Side-chain replacements in a minibinder against TsaE

The starting design was a 63-residue minibinder that laid two helices against TsaE, a tRNA threonylcarbamoyladenosine biosynthesis protein from a Clostridiales bacterium. All structures and binding outcomes described here were predicted computationally, and none was measured.

Target sequence: MRYSFVSKSPEDTLEFGIRLGKNLGPGDVVCLEGELGAGKTVLTIGIAEGLGIKTGVTSPTFTIINEYPGEIPLYHIDLYRLEDGDEFYYMGGEDLMYGQGVSVIEWASRAEGILPEDCLWISIKRLDESEDFRLIELQVTEKHRDLLERVSKSENTGY

Starting binder sequence: SPLEKEIEAIREIKEKVWEVAYKRIKELGKEGKLKESKKVFREYRPVNNPLQERVWKIEALMQ

Backbone model:
Amino acid sequence: MRYSFVSKSPEDTLEFGIRLGKNLGPGDVVCLEGELGAGKTVLTIGIAEGLGIKTGVTSPTFTIINEYPGEIPLYHIDLYRLEDGDEFYYMGGEDLMYGQGVSVIEWASRAEGILPEDCLWISIKRLDESEDFRLIELQVTEKHRDLLERVSKSENTGY
Amino acid sequence: SPLEKEIEAIREIKEKVWEVAYKRIKELGKEGKLKESKKVFREYRPVNNPLQERVWKIEALMQ
């Protein structure tokens, strides 16, 4: 099941993240794909805000995993620096994903072999029309049908 | 400032410690020693490290 829209600014990307985060729950895994600088961290800041996390979210490129405590904790994971998905497995990545928090994984294709089948997949692609324009696509399984409807219905007016 | 230089030196040491830990995690994992690899990550992970939190706390007090 799929929803897509054009984000015309970092603010549009942030607002989508907030809406998504308000509909996520314990054990949800969000997998982000996109080029470096496409807006994955901006989207994650929005997700954190939607989860009610008030501490500043920063890129975990050097730290690999940042944990943000809250009623539903956020695990912000960036696999950019890993050579393959086995390294994430060696770090106990499954323990995080099957826990009580929300996991947001940047460059998630590097760990495809250990990701849950019911992950939410988001791709962010640059568009030539403007340096700020992005095509954002959300792919979910049947488990997240209601989430997809809430997120897309609120934004169907060309958001 | 001398304090800012000391904080930066601590950050550089922590990055080097993590680089060593990362190599060990890979070696342990390839050897099938998963309990040990997870323990090294948990002990030396950069995020929520108590020592790193103390450094940030000192930095905040000096701001």

From the binder's first helix, W18 rested on target I64 and M91, Y22 on target L82, E87 and M91, and I25 on target Y90, while K26 formed a salt bridge with target E83. From the second helix, L34, S37 and K38 gathered around target Y89, Y90 and G92, at a helix and its adjoining loop. Binder F41 lay against target I65 and M91, and binder P46 against target T63.

Replacements always refer to the binder. Each mutant was made from, and compared with, the reference, meaning the best design up to that point.

Mutant 1. G29W/K38H changed a glycine that grazed target Y90, and a lysine that lay against target G92 and shared a backbone hydrogen bond with Y90. In the prediction, the pair seemed to diminish affinity greatly. No reliable pose emerged. A tryptophan may have been too bulky for the glycine's space, but the two effects could not be separated.

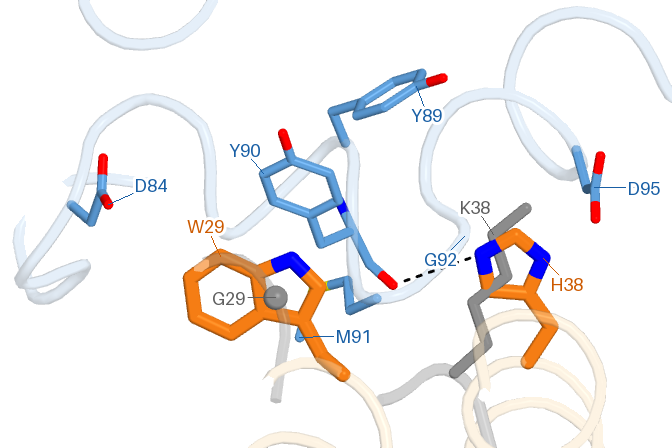
G29W/K38H near target Y89, Y90, M91 and G92, with old side chains in gray, new ones in orange and target residues in blue. The close-ups each come from a single predicted structure, whose polar contacts are dashed; some don't hold up in repeat predictions, and the text doesn't count them.

Mutant 2. K38R/F41Q altered the same lysine along with the phenylalanine on target I65 and M91. Predicted binding was severely impaired, and the binder could not be placed with confidence. Arginine kept the charge, whereas glutamine brought a polar amide to a hydrophobic patch. That made F41Q the likelier cause, though it was not tested alone.

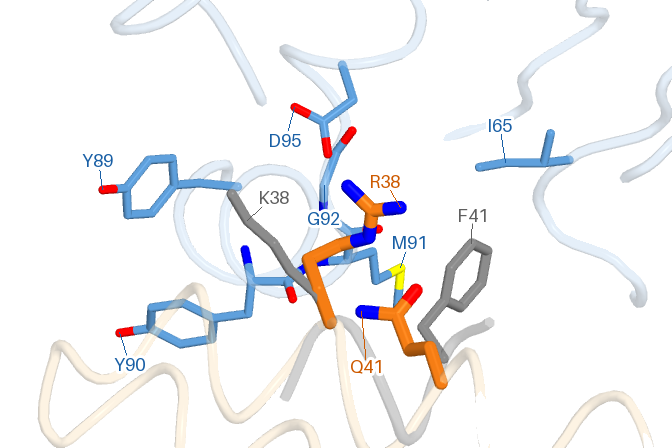
K38R/F41Q laid onto the earlier design's pose, near target I65, Y90, M91 and G92.

Mutant 3. F41V exchanged the ring on target I65 and M91 for a small hydrophobic side chain. The variant showed reduced binding in the model and had no dependable pose. Hydrophobic character alone was apparently insufficient, perhaps because valine could not span the two target residues.

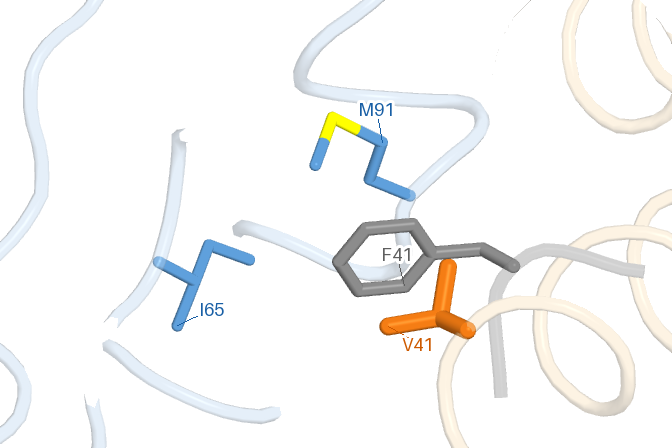
F41V beside target I65 and M91.

Mutant 4. Q52N shortened a second-helix amide that had no stable contact with the target. It seemed to enhance predicted affinity, and this mutant became the reference. N52 had no stable contact either, but binder E15 gained a salt bridge with target R81. The benefit may have been indirect, since nothing at position 52 explained it.

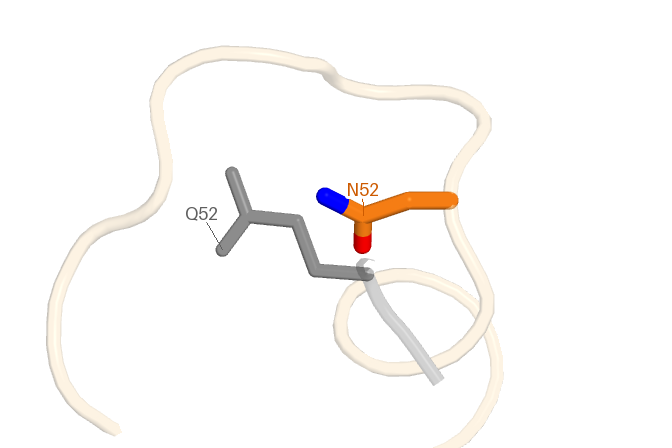
Q52N, with no target residue near enough to draw.

Mutant 5. W18L replaced the tryptophan resting on target I64 and M91. Computed binding was greatly impaired, and no convincing pose was found. Leucine is also hydrophobic, but it probably could not cover the surface that the broad indole ring had buried between the target's loop and helix.

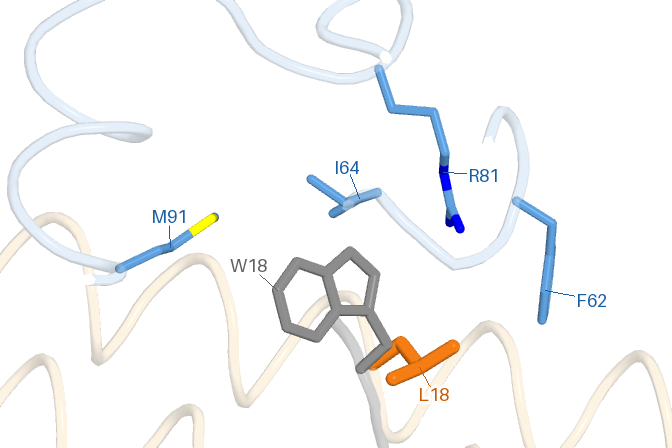
W18L laid onto the earlier design's pose, near target F62, I64, R81 and M91.

Mutant 6. W18L/E19D repeated that replacement and shortened the neighboring glutamate, which made no lasting target contact. The variant showed sharply reduced predicted binding, again with an uncertain pose. W18L alone had done as much, so this said little about D19 except that it offered no rescue.

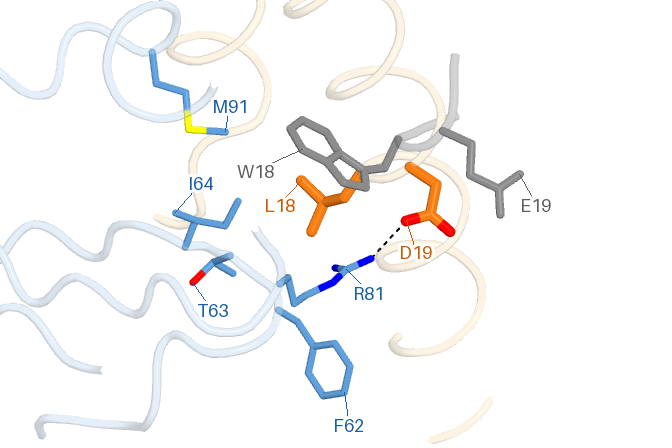
W18L/E19D near target F62, T63, I64, R81 and M91.

Mutant 7. E19D/P46K paired the same aspartate with replacement of a second-helix proline, which in the reference lay against target F62 and I64. The pair seemed to enhance modelled affinity and was carried into the new reference. The pose shifted: D19 formed a salt bridge with target R81 as binder E15 lost its own, and K46 made no stable contact. Binder I25 reached target M91 while Y22 left it, and binder F41 and Y44 met target I64. Removing a proline may have let the helix settle better, but neither replacement could be credited alone.

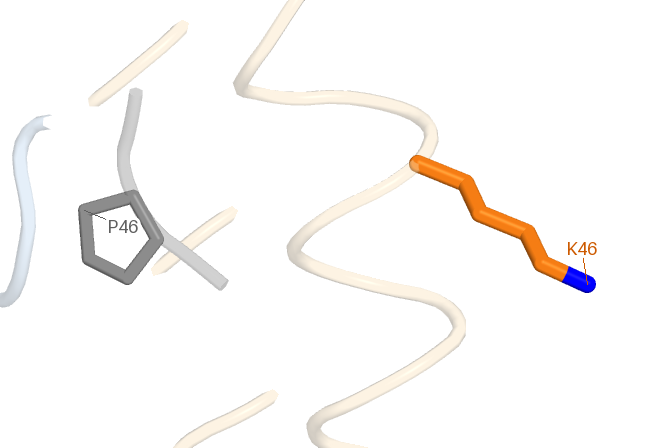
P46K, with the old binder laid onto the new pose and no target residue near enough to draw.

Mutant 8. E6Q removed a negative charge near the binder's N-terminus, where there was no persistent target contact. Predicted binding was improved, and the reference now carried E6Q/E19D/P46K/Q52N. Q6 remained off the interface. Elsewhere, binder W18 gained target T63, and binder Y44 and W56 hydrogen bonded to the backbones of target T63 and G56 respectively, while F41 left target I64. Less negative charge might suit this acidic target, although the contacts did not establish a cause.

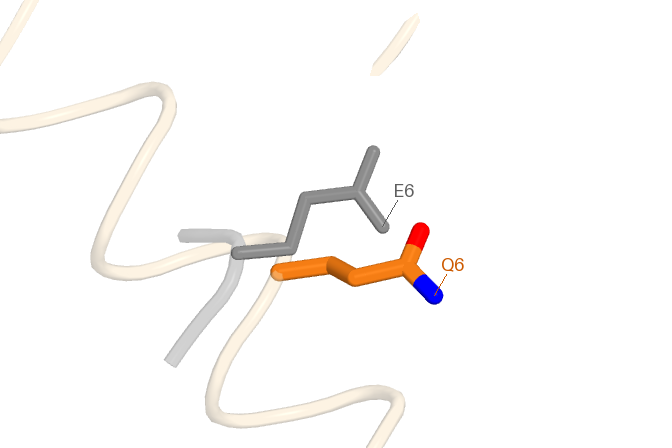
E6Q, with no target residue near enough to draw.

Mutant 9. W18L/K30R changed the tryptophan, now on target T63, I64 and M91, and a lysine that only brushed target Y90. The variant showed much weaker computed binding. R30 settled against Y90, but L18 touched only target R81. Binder Y44 lost target I64, and W56 lost target G56 and P69. The missing indole was the likely cause, given mutant 5.

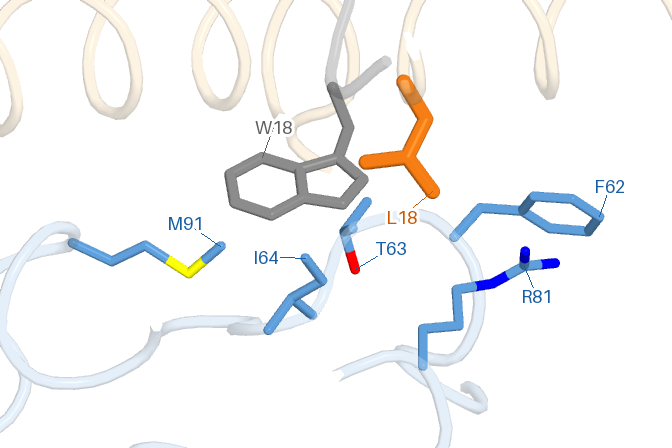
W18L near target F62, T63, I64, R81 and M91.

Mutant 10. W18L was next made alone in this reference, removing the ring from target T63, I64 and M91. It seemed to diminish predicted affinity greatly. L18 touched target I64 and R81 but neither T63 nor M91, and the second helix again lost contacts, including binder Y44 on I64. Binder Y22 regained target M91 without making up the difference. The tryptophan probably helped seat both helices.

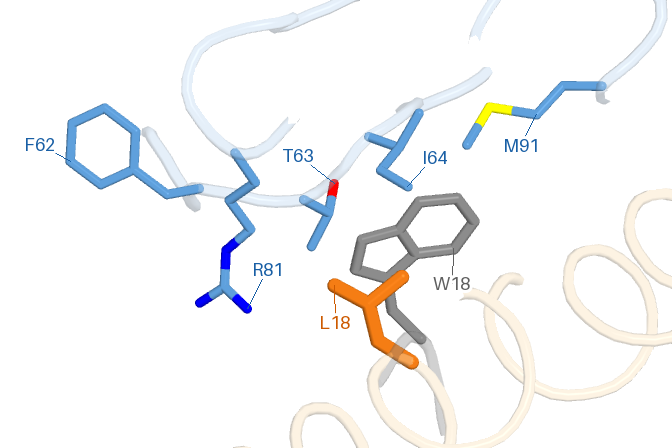
W18L as a single replacement, near target F62, T63, I64, R81 and M91.

Mutant 11. R11H/R42A removed two arginines, the first just reaching target T58 and the second making no stable contact. Modelled binding was impaired. H11 lay against target F62, and A42 stayed clear of the target. The contacts did not explain the decline, though losing two positive charges may have mattered against an acidic partner.

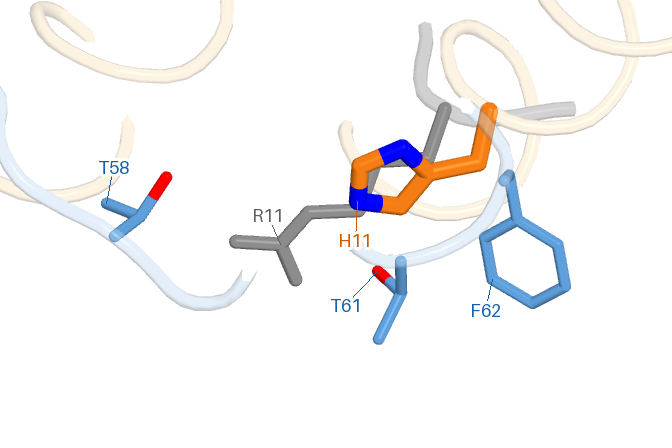
R11H near target T58, T61 and F62.

Mutant 12. K16A/Y44F changed a lysine with no lasting target contact, and a tyrosine that rested on target I64 and hydrogen bonded to the backbone of T63. The variant showed greatly reduced binding in the prediction. The pose shifted, with F44 lying on target F62 and T63, binder W18 moving toward target R81 and L82, and binder N48 losing its hydrogen bond to the backbone of target I65. The tyrosine hydroxyl may have held the binder in register, but K16A could also have contributed.

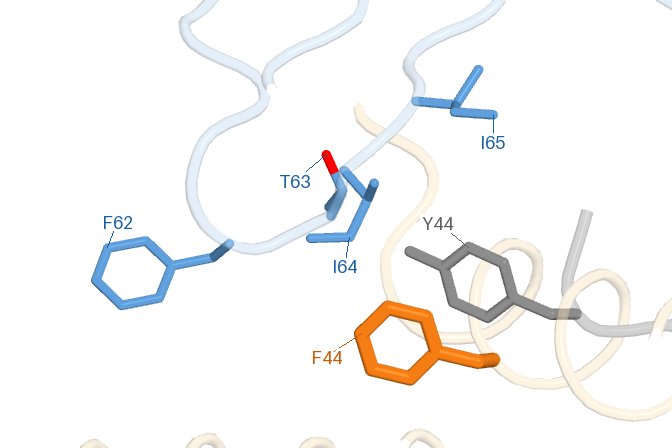
Y44F beside target F62, T63, I64 and I65.

Mutant 13. R11H alone replaced the arginine at the edge of target T58. It seemed to diminish computed affinity. H11 made no stable contact, and binder W56 lost target P69. This replacement could therefore account for the decline in mutant 11, perhaps through the lost charge or reach of arginine.

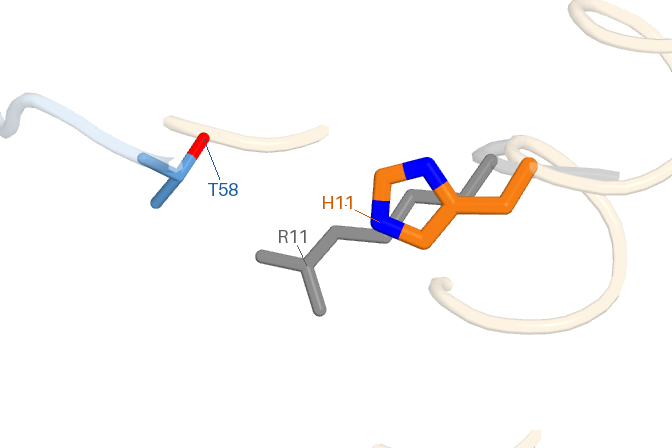
R11H near target T58.

Mutant 14. K39Q neutralized a second-helix lysine that had no regular contact with the target. Predicted binding was severely impaired. Q39 made no contact either. Binder K38 regained its backbone hydrogen bond with target Y90, and binder N49 left target E67. These modest changes did not explain so large an effect, and long-range attraction by the lysine remained only a possibility.

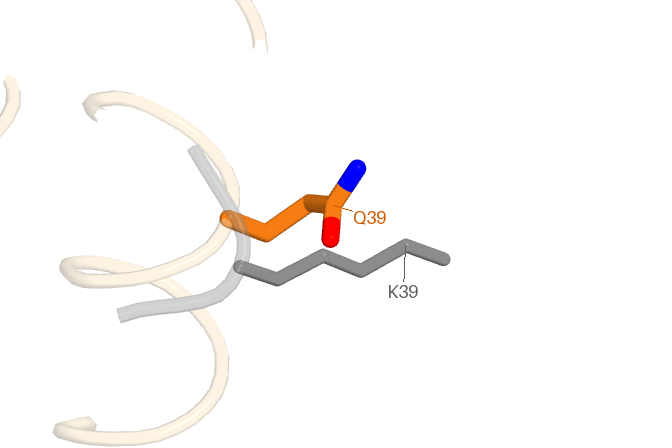
K39Q, with no target residue near enough to draw.

Mutant 15. G29E put an acidic side chain on the glycine that grazed target Y90. The variant showed reduced modelled binding. E29 came close to target E87, and the like charges probably repelled. Nearby, binder I25, K26 and L34 lost their packing on target Y90, E87 and Y89 respectively. New contacts, including a salt bridge from binder K38 to target E94, did not compensate.

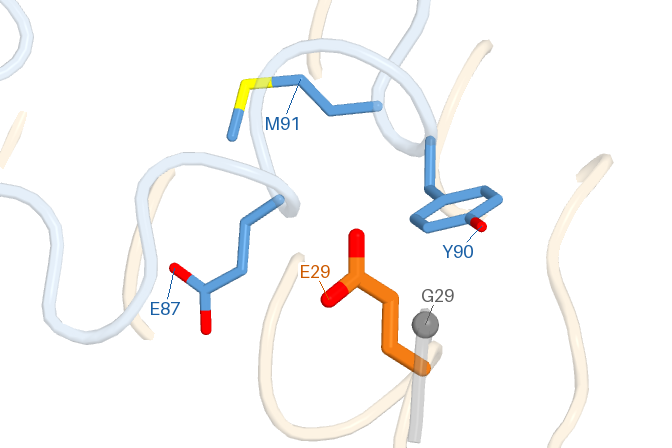
G29E near target E87, Y90 and M91.

Mutant 16. L34F enlarged the leucine lying on target Y89 and Y90. It seemed to diminish predicted affinity greatly. F34 still met both tyrosines, but farther along the helix, binder Y44, N48 and N49 lost their contacts with target I64, I65 and E67 respectively. The larger ring may have levered the helix away from the target's strand.

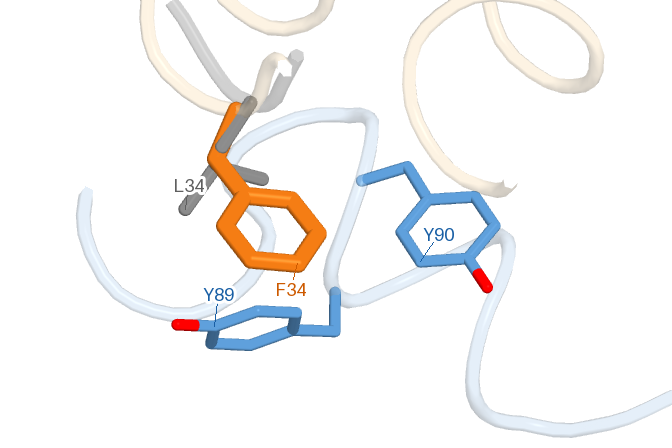
L34F against target Y89 and Y90.

Mutant 17. K26L replaced the lysine that formed a salt bridge with target E83 and lay along E87. Computed binding was heavily impaired. L26 kept the packing on E87 but could not pair with E83, and binder Y22 lost its contacts with target L82 and the E83 backbone. The charge probably secured this part of the first helix to the acidic patch.

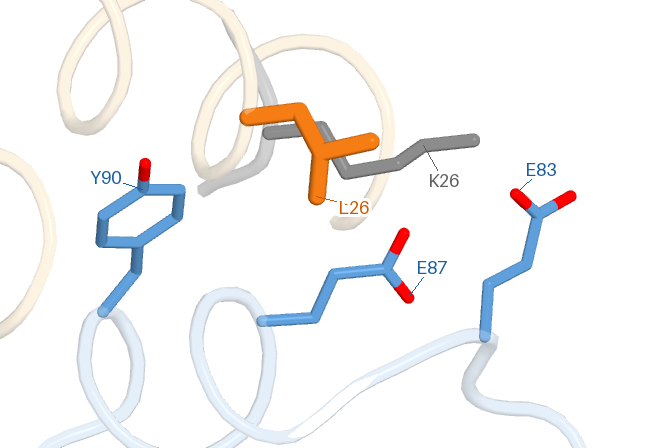
K26L near target E83, E87 and Y90.

Mutant 18. K38S shortened the lysine that, in this reference, lay on target G92 and formed a salt bridge with target D95. The variant showed reduced predicted binding. S38 made only a backbone hydrogen bond with target Y90, and binder E15 and W18 lost target F62 and T63 respectively. Serine presumably lacked the length and charge needed to engage D95.

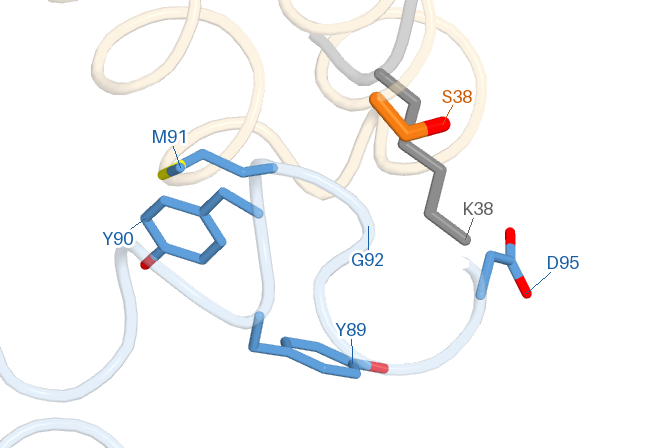
K38S near target Y90, M91, G92 and D95.

Mutant 19. Y22F removed the hydroxyl from a tyrosine that rested on target L82 and E87 and hydrogen bonded to E87 and the backbone of E83. It seemed to diminish modelled affinity. F22 kept the packing but lost the hydrogen bonds, and binder W18 and Y44 lost contacts with target T63. This partly polar site apparently needed the hydroxyl as well as the ring.

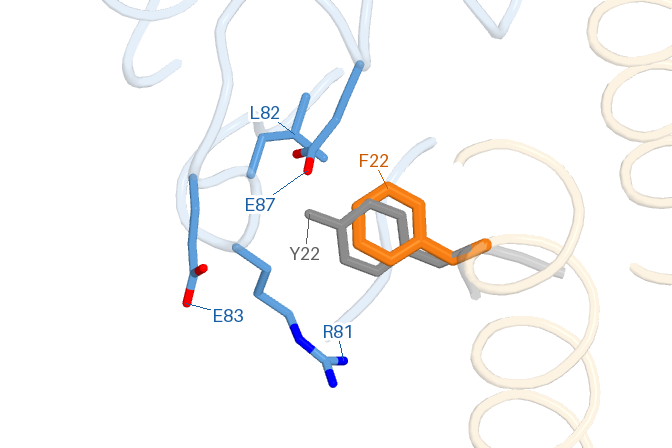
Y22F near target R81, L82, E83 and E87.

The best design overall was mutant 8, carrying E6Q/E19D/P46K/Q52N. Its interface was modelled with confidence, and it was predicted to bind far better than the starting design. In that model, binder N52 hydrogen bonded to target N66, whereas the salt bridge from binder D19 was no longer among the main contacts.

Final binder sequence: SPLEKQIEAIREIKEKVWDVAYKRIKELGKEGKLKESKKVFREYRKVNNPLNERVWKIEALMQ

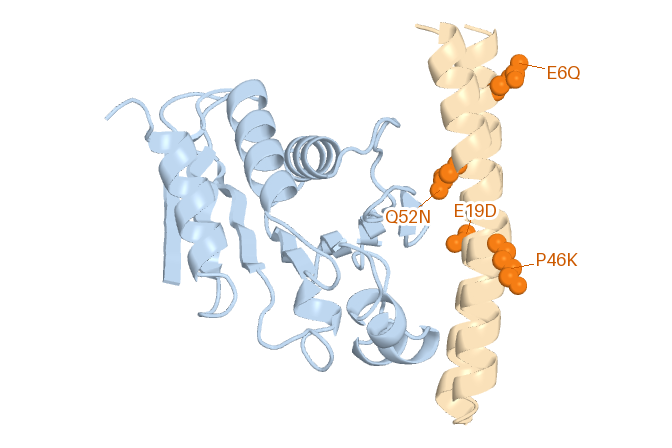
The final complex, with the target in pale blue, the binder in pale orange and the side chains that differ from the start as orange spheres.

The predictions favored large aromatic side chains at the center of the interface, with binder W18 over target T63, I64 and M91, and binder F41 over target I65 and M91. Against target Y89 and Y90, the final design used the aliphatic I25 and L34, and leucine was preferred to phenylalanine at position 34.

Around this core, the predictions favored side chains that matched the target's polar groups. Binder Y22 supplied a ring and a hydroxyl to the site formed by target L82, E83 and E87, and binder Y44 probably served similarly at target T63 and I64. Lysines at binder positions 26 and 38 paired with target E83 and D95. Binder R45, N48, N52 and W56 extended the interface along the target's strand and nearby loops, although their individual contributions were not established.

The predictions argued against shrinking the central aromatics, removing tyrosine hydroxyls, adding bulk at position 34 and placing an acid near target E87. They also favored keeping binder R11 and K39, although these made little or no direct contact. The improvements came from changes outside the core, which suggested preserving its side chains and exploring the positions around them.